The target is a DUF7678 domain-containing protein: MPEHTITTDCVWRNWLGGTVDSLPFAAKICDINSPDGIDNGRVLKLFLYTEDGEQELAAYERGWSIYPTGKQEASMDALIAYCATLPPADDWHIQAGGENPTLC

The starting binder is a nanobody, numbered sequentially along its chain: DVQLVESGGGLVQPGGSLRLSCAASGFTFSSYSMGWFRQAPGKEREFIGAIRSSGDSAYYAISERGRFTISRDNSKNTLYLQMNSLRPEDTAVYYCAAAKSRRWYFLITGRYKYWGQGTLVTVSS

Modelled complex:
């Protein structure tokens, strides 16, 4: 059975940009769990878009303003779980003033 | 019909400065986030940075190390890249590109919609 497919286009500081199941996303990720994150987790901000990029399917920034449904919720949940597995990205909170490398 | 046209490229000595311009037409410039990319021969295209449609916030790839500044003038439909302290490794074709202005969509660098043809920057003695 196929599982969810996640690709990354770009890493900017503690942001990740790419696709999950062909849906574009942008996510800001903390190195540690945060009370401001989704489910007190590592994803501080999350934006998911339709495949053509014309609409926002999910938007989390200090709370949900757009919450996805159906298959899109499953894709989002897979993305959140994936983000939680990532190593620290030279966390700004730790090194003060350092910049993350770009993978684009 | 949409056009993005870069200009201002050329030969410059190491340590020099150069300002690139990107003239936009055929779409509502003030409604798009804009990005700068570059591609050196034999290398993959590299994201330099982006600026929101309002011009209030610019975002830079770590590799620029504070040497580059992105700005835009929505009244002139023009995007700019100021490059200082240039090094031979900055030699590349520089491209401007446009992305939808939805929140943070400009970080999805595989989804930029409109692209210019590029301007060559050569940094050499």
């Amino acid at each position: 059975m196929p599982e969810h497919t996640i690709t990354t286009d770009c890493v900017w500081r503690n942001w990740l940009g790419g696709t999950v199941d062909s849906l574009p996303f942008a996510a800001k990720i903390c190195d540690i769990n945060s009370p401001d994150g989704i489910d007190n987790g590592r994803v501080l901000k999350l934006f998911l878009y339709t495949e053509d990029g014309e609409q926002e399917l999910a938007a989390y920034e200090r709370g949900w303003s757009i919450y996805p449904t159906g298959k899109q919720e499953a894709s989002m949940d897979a993305l959140i779980a994936y983000c939680a597995t990532l190593p620290p990205a030279d966390d700004w909170h730790i090194q003060a003033g350092g910049e993350n490398p770009t993978l684009c | 019909d949409v056009q993005l046209v870069e200009s201002g490229g050329g030969l410059v000595q190491p340590g020099g400065s150069l300002r690139l311009s990107c003239a936009a037409s055929g779409f509502t410039f003030s409604s798009y986030s804009m990005g700068w990319f570059r591609q050196a021969p034999g290398k993959e295209r590299e994201f330099i940075g982006a600026i929101r449609s309002s011009g209030d916030s610019a975002y830079y790839a770590i590799s620029e190390r504070g040497r580059f500044t992105i700005s835009r003038d929505n009244s002139k439909n023009t995007l700019y890249l100021q490059m200082n302290s240039l090094r031979p490794e900055d030699t590349a074709v520089y491209y401007c590109a446009a992305a939808k202005s939805r929140r943070w969509y400009f970080l999805i660098t595989g989804r930029y919609k409109y692209w210019g043809q590029g301007t060559l920057v050569t940094v050499s003695s």

All structures and binding effects described here are computed predictions, and none has been measured.

## Trial 1: I108T

Predicted affinity after I108T stands far below that of the starting design. In the binder's CDR3 loop, I108 rests against the target's G18, P24, F25 and Y49, a largely nonpolar patch. Threonine keeps the branched shape but is smaller and carries a hydroxyl, so it probably fills this patch poorly. The variant has no reliable pose in which to check that inference, and I108 stays.

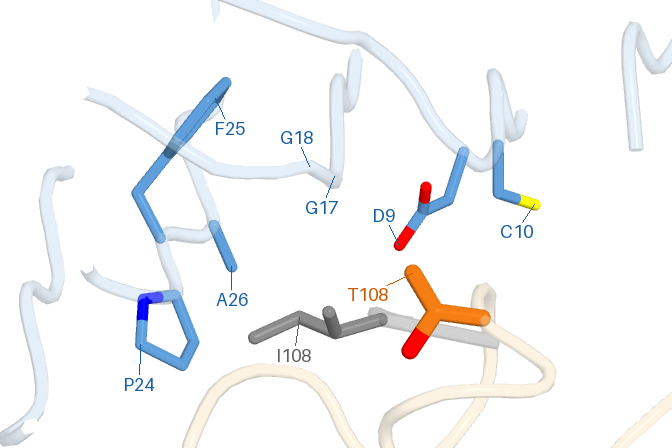
I108T laid onto the earlier pose, with the old side chain gray, the new one orange and target residues, including G18, P24 and F25, blue. Dashes in these pictures mark polar contacts in a single prediction; the discussion ignores those that don't recur across predictions.

## Trial 2: L107V

The thing to know about L107V is that it greatly weakens the predicted interaction compared with the starting design. L107, also in CDR3, lies against the target's W12 and W15. Valine is hydrophobic too, but it is shorter and branches closer to the backbone, so it may fail to reach these rings. The variant cannot be placed on the target with confidence, and the change is dropped.

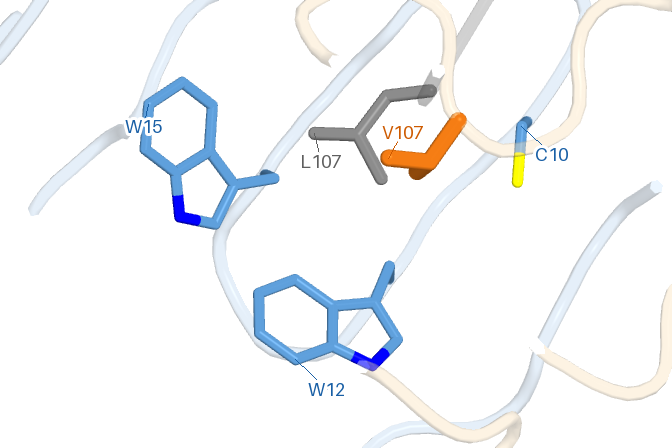
L107V laid onto the earlier pose, beside target residues C10, W12 and W15.

## Trial 3: R103K

For R103K, the prediction is binding about level with the starting design. In CDR3, R103 leans on the target's F47, makes a backbone hydrogen bond to its Y49, and forms salt bridges with its E56 and E61. Lysine preserves everything except the bridge to E56, which suggests that this bridge is dispensable. With no clear gain, the design keeps arginine.

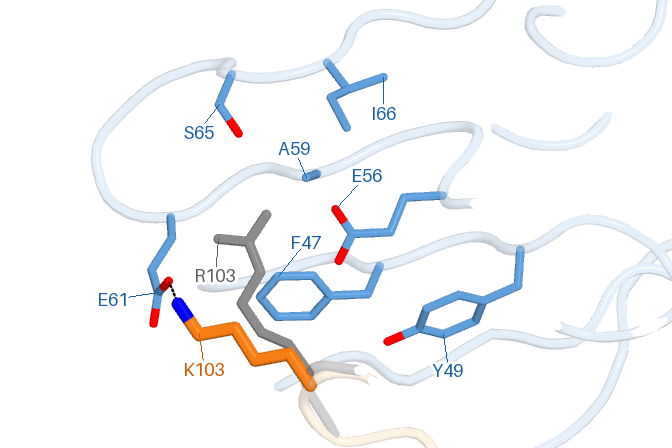
R103K with target residues F47, Y49, E56 and E61.

## Trial 4: I108N

Computed affinity after I108N falls below that of the starting design. Asparagine puts a polar amide where isoleucine meets the target's G18, P24, F25 and Y49. Taking an amide out of water is costly, and this surface probably offers too little in return. No dependable pose emerges for the variant, and it is set aside.

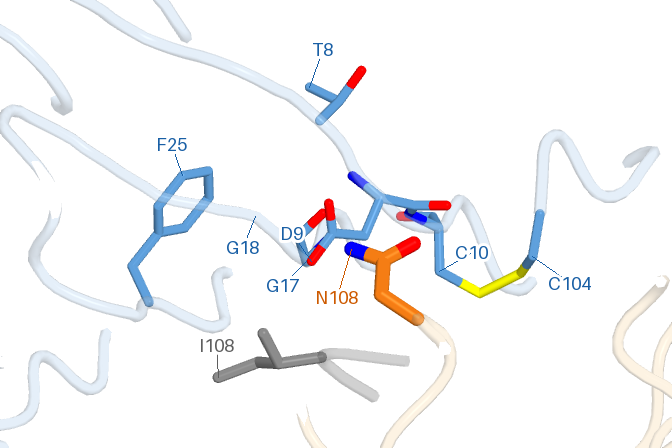
I108N laid onto the earlier pose, near target residues G17, G18 and F25.

## Trial 5: W104V

What matters about W104V is that it sharply weakens the modelled interaction relative to the start. The broad ring system of this CDR3 tryptophan sits among the target's aromatic W12, W15 and F47. Valine offers much less surface and would probably leave a gap between them, although the variant's placement is too uncertain to show one. W104 is retained.

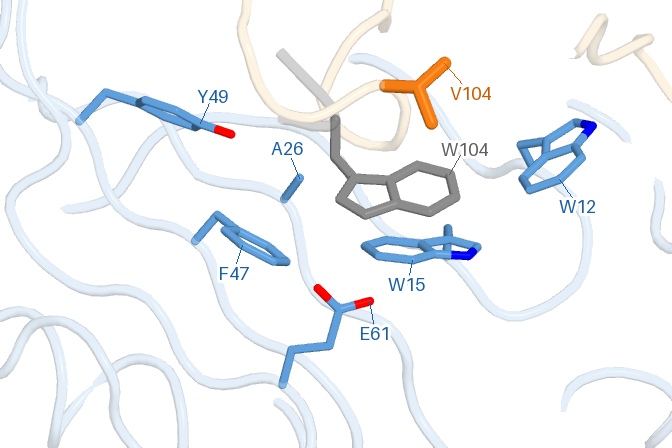
W104V laid onto the earlier pose, with target residues W12, W15, A26 and F47.

## Trial 6: R103L

With R103L, predicted binding is much weaker than in the starting design. Leucine could in principle supply nonpolar contact with the target's F47, but it cannot form salt bridges with the target's E56 or E61. There is no trustworthy pose to inspect, yet the tolerance of lysine points to the missing positive charge as the likely cause. The change is not kept.

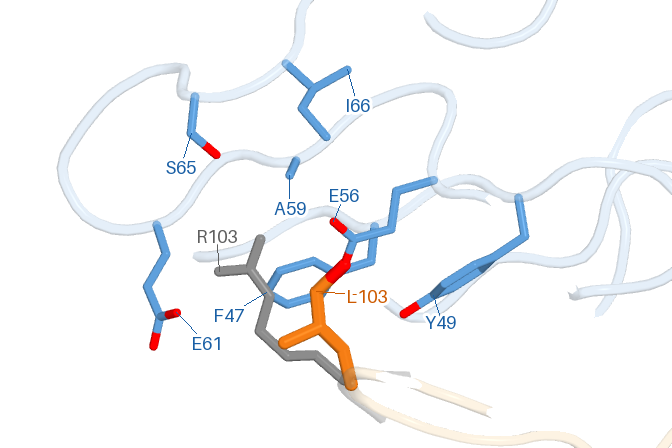
R103L with target residues F47, Y49, E56 and E61.

## Trial 7: R103F

Affinity after R103F is expected to lie far below that of the starting design. An aromatic ring might seem a reasonable partner for the target's F47 and Y49, but it leaves the nearby glutamates without the charge that arginine supplies. The variant's binding geometry is unresolved. A larger nonpolar group appears to be no substitute for a salt bridge, and R103 remains.

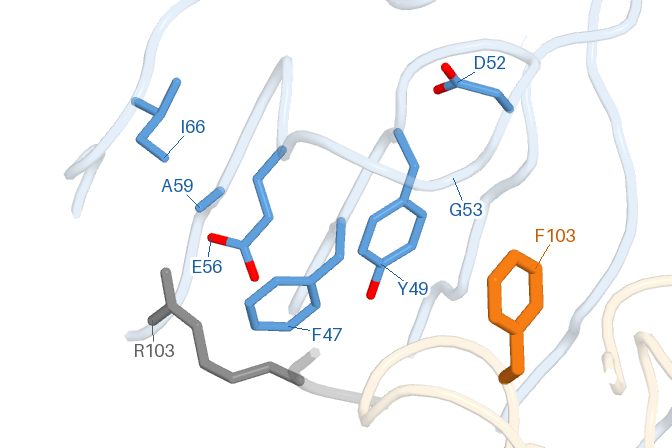
R103F laid onto the earlier pose, near target residues F47, Y49 and E56.

## Trial 8: R103H

The point to take from R103H is that it greatly weakens the predicted interaction relative to the start. Histidine is often grouped with the basic residues, but it is mostly uncharged at neutral pH and has less reach than arginine or lysine. It probably cannot maintain the pairing with the target's E61, though no reliable pose confirms this. The starting design is still the best design so far.

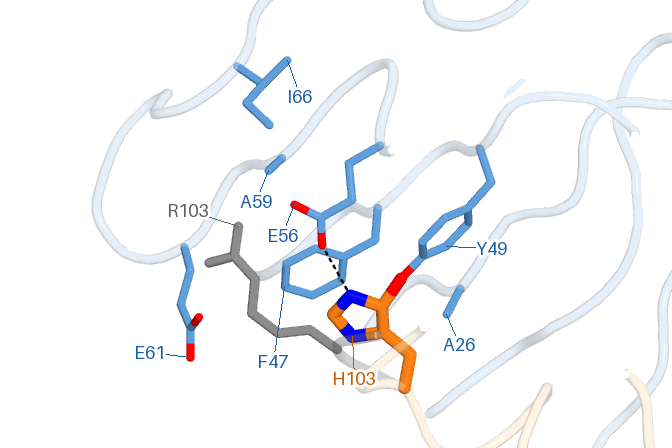
R103H with target residues F47, Y49, E56 and E61.

## Trial 9: R111L

For R111L, the prediction is improved binding over the starting design. In CDR3, R111 touches the target's P24 and hydrogen-bonds to the backbone of its S22 and E51. Leucine gives up those bonds and settles against the target's P24 and G53.

The binder also shifts. Its Y105 gains a hydrogen bond to the backbone of target G53, and its T109 gains hydrogen bonding to target D9, partly through its own backbone. In exchange, binder Y60 loses its backbone hydrogen bond to target W12, while binder R102 and Y105 leave target Y49 and P24, respectively. The benefit may therefore come from the new seating as much as from leucine's own contacts. R111L is carried forward.

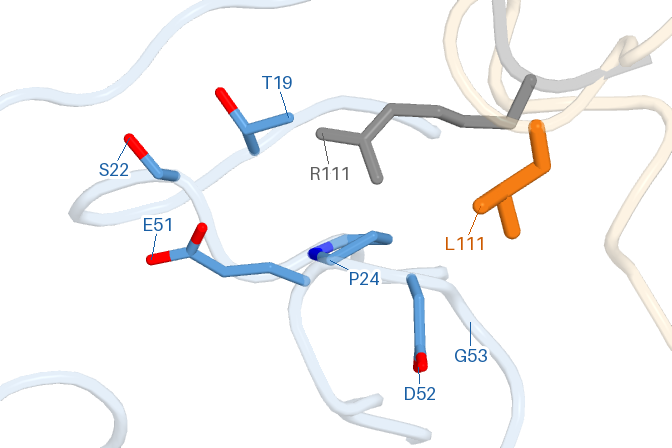
R111L with target residues S22, P24, E51 and G53.

## Trial 10: W104Y

Modelled affinity after W104Y stands below that of the best design so far. With R111L in place, the binder's W104 contacts the target's W15, A26 and F47. Tyrosine holds on to W15 and F47 but no longer reaches A26. Its smaller ring seems to fill the site only partly, so tryptophan stays.

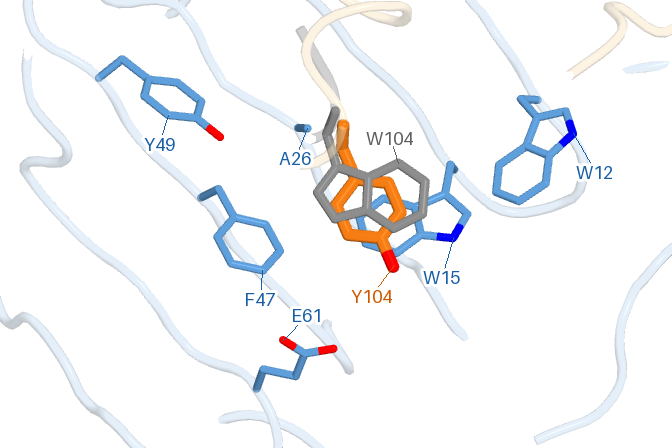
W104Y with target residues W15, A26 and F47.

## Trial 11: L107T

The thing to know about L107T is that it leaves the predicted interaction far weaker than in the best design so far. The binder's L107 now nestles against the target's C10, V11, W12 and W15, and its backbone hydrogen-bonds to that of C10. The threonine variant yields no convincing pose and is dropped. Like valine, threonine is short and branches near the backbone, so shape may be their shared problem, with polarity a further burden here.

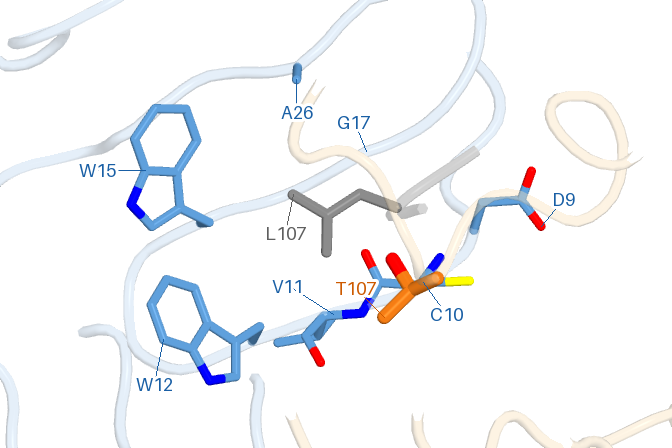
L107T laid onto the earlier pose, beside target residues C10, V11, W12 and W15.

## Trial 12: G110S

With G110S, computed binding improves on the best design so far. G110 in CDR3 only grazes the target's D9, and serine makes similarly faint contact with its D9, T19 and P24. Elsewhere, the binder's R103 loses its salt bridge to target E56. These contacts do not explain the gain. Serine allows fewer backbone conformations than glycine and might steady the loop, but that is conjecture. G110S is kept alongside R111L.

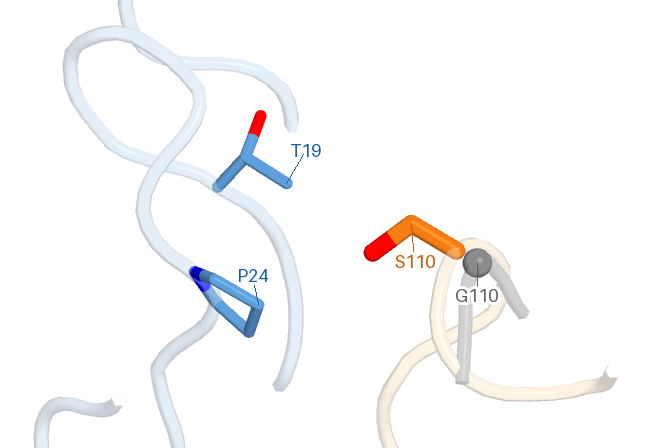
G110S with target residues T19 and P24.

## Trial 13: I108N

Predicted affinity after I108N, now made on top of R111L and G110S, lies far below that of the best design so far. Asparagine hydrogen-bonds to the backbone of the target's G18 and F25, replacing isoleucine's packing against the target's P24, F25 and Y49.

Further away, binder R103 regains its bridge to target E56, and binder W104 regains contact with target W12. However, binder F37 parts from target C10, and binder K100 loses its bridge to target E54. The new hydrogen bonds apparently cannot repay the lost nonpolar packing, and I108 is retained.

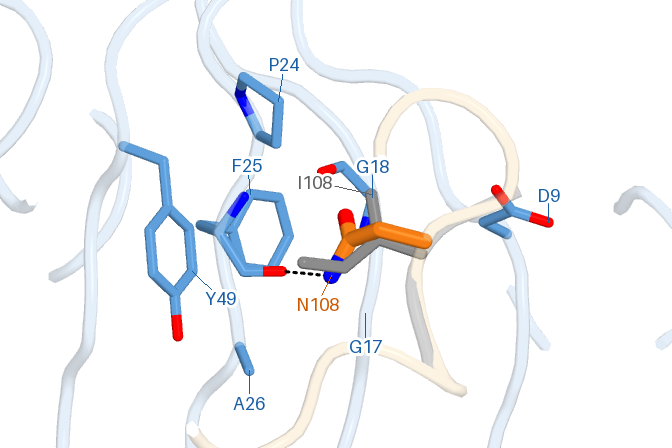
I108N with target residues G18, P24, F25 and Y49.

## Trial 14: W104Y

What matters about W104Y, tried with G110S now present, is that it again weakens the modelled interaction relative to the best design so far. As before, tyrosine meets the target's W15 and F47 but loses tryptophan's contact with its A26. The repeat supports the inference that this site suits the larger ring system, and the change is discarded.

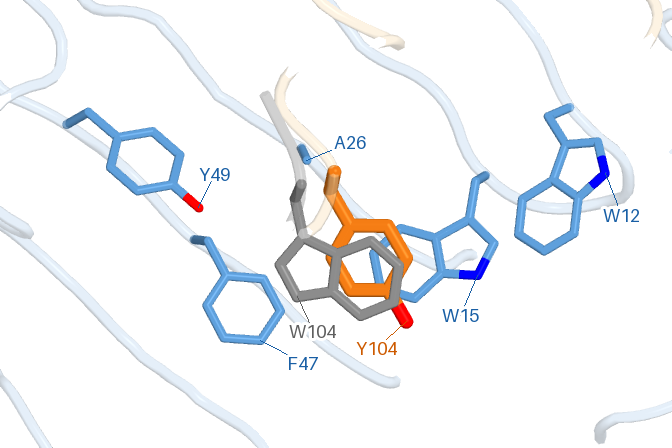
W104Y with target residues W12, W15, A26 and F47.

## Trial 15: Y59N

For Y59N, the prediction is weaker binding than in the best design so far. Y59 belongs to the binder's CDR2 and rests on the target's W12. Asparagine still touches W12, so the contacts alone do not account for the drop. A small amide plausibly covers the tryptophan less well than an aromatic ring does. Y59 stays.

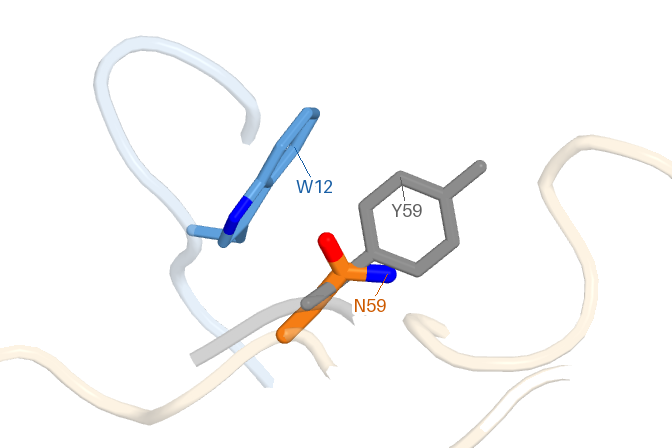
Y59N with target residue W12.

## Trial 16: R52D

Computed affinity after R52D stands above that of the best design so far. Neither arginine nor aspartate at this CDR2 position makes lasting contact with the target, so the contacts offer no explanation. Reversing the charge could affect the binder's own loops or its longer-range electrostatics, but neither effect is established. R52D is kept.

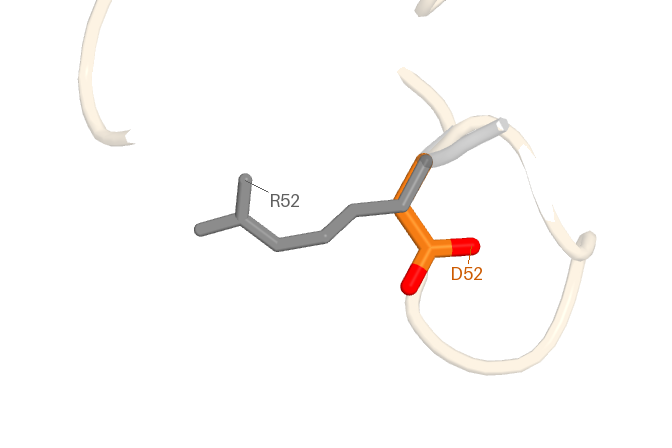
R52D, with no target residue close enough to be drawn.

## The final design and what the target favors

The best design overall combines R52D, G110S and R111L. It is predicted to bind far better than the start, with a confidently modelled interface.

Its sequence is: DVQLVESGGGLVQPGGSLRLSCAASGFTFSSYSMGWFRQAPGKEREFIGAIDSSGDSAYYAISERGRFTISRDNSKNTLYLQMNSLRPEDTAVYYCAAAKSRRWYFLITSLYKYWGQGTLVTVSS

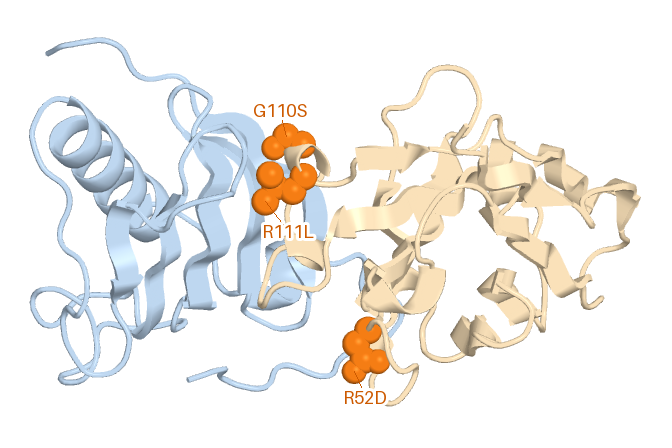
The whole final complex, with the target pale blue, the binder pale orange and the side chains changed by R52D, G110S and R111L as orange spheres.

The predictions favor an interface built around well-fitted hydrophobic side chains in CDR3. They prefer tryptophan at 104 against the target's W15, A26 and F47, leucine at 107 against its C10 and W15, and isoleucine at 108 against its P24, F25 and Y49. Leucine is preferred to arginine at 111, beside the target's P24 and G53. Position 103 calls for a long, positively charged side chain, arginine or lysine, to pair with target E61. Tyrosine is favored over asparagine at 59, on target W12. Serine at 110 and aspartate at 52 also help in the predictions, for reasons the contacts leave open.

Other modelled contacts surround this core, though no trial changes these positions. The binder's K100 and R102 pair with target E54, and its Y105 meets target Y49 and G53. Its F106 lies on target W12, its T109 bonds through the backbone to target D9, and its framework residues F37 and F47 cover target C10.

The changes to avoid, on these predictions, are a smaller side chain at 104, a short branched one at 107, a polar one at 108 even when it finds hydrogen bonds, and loss of the positive charge at 103.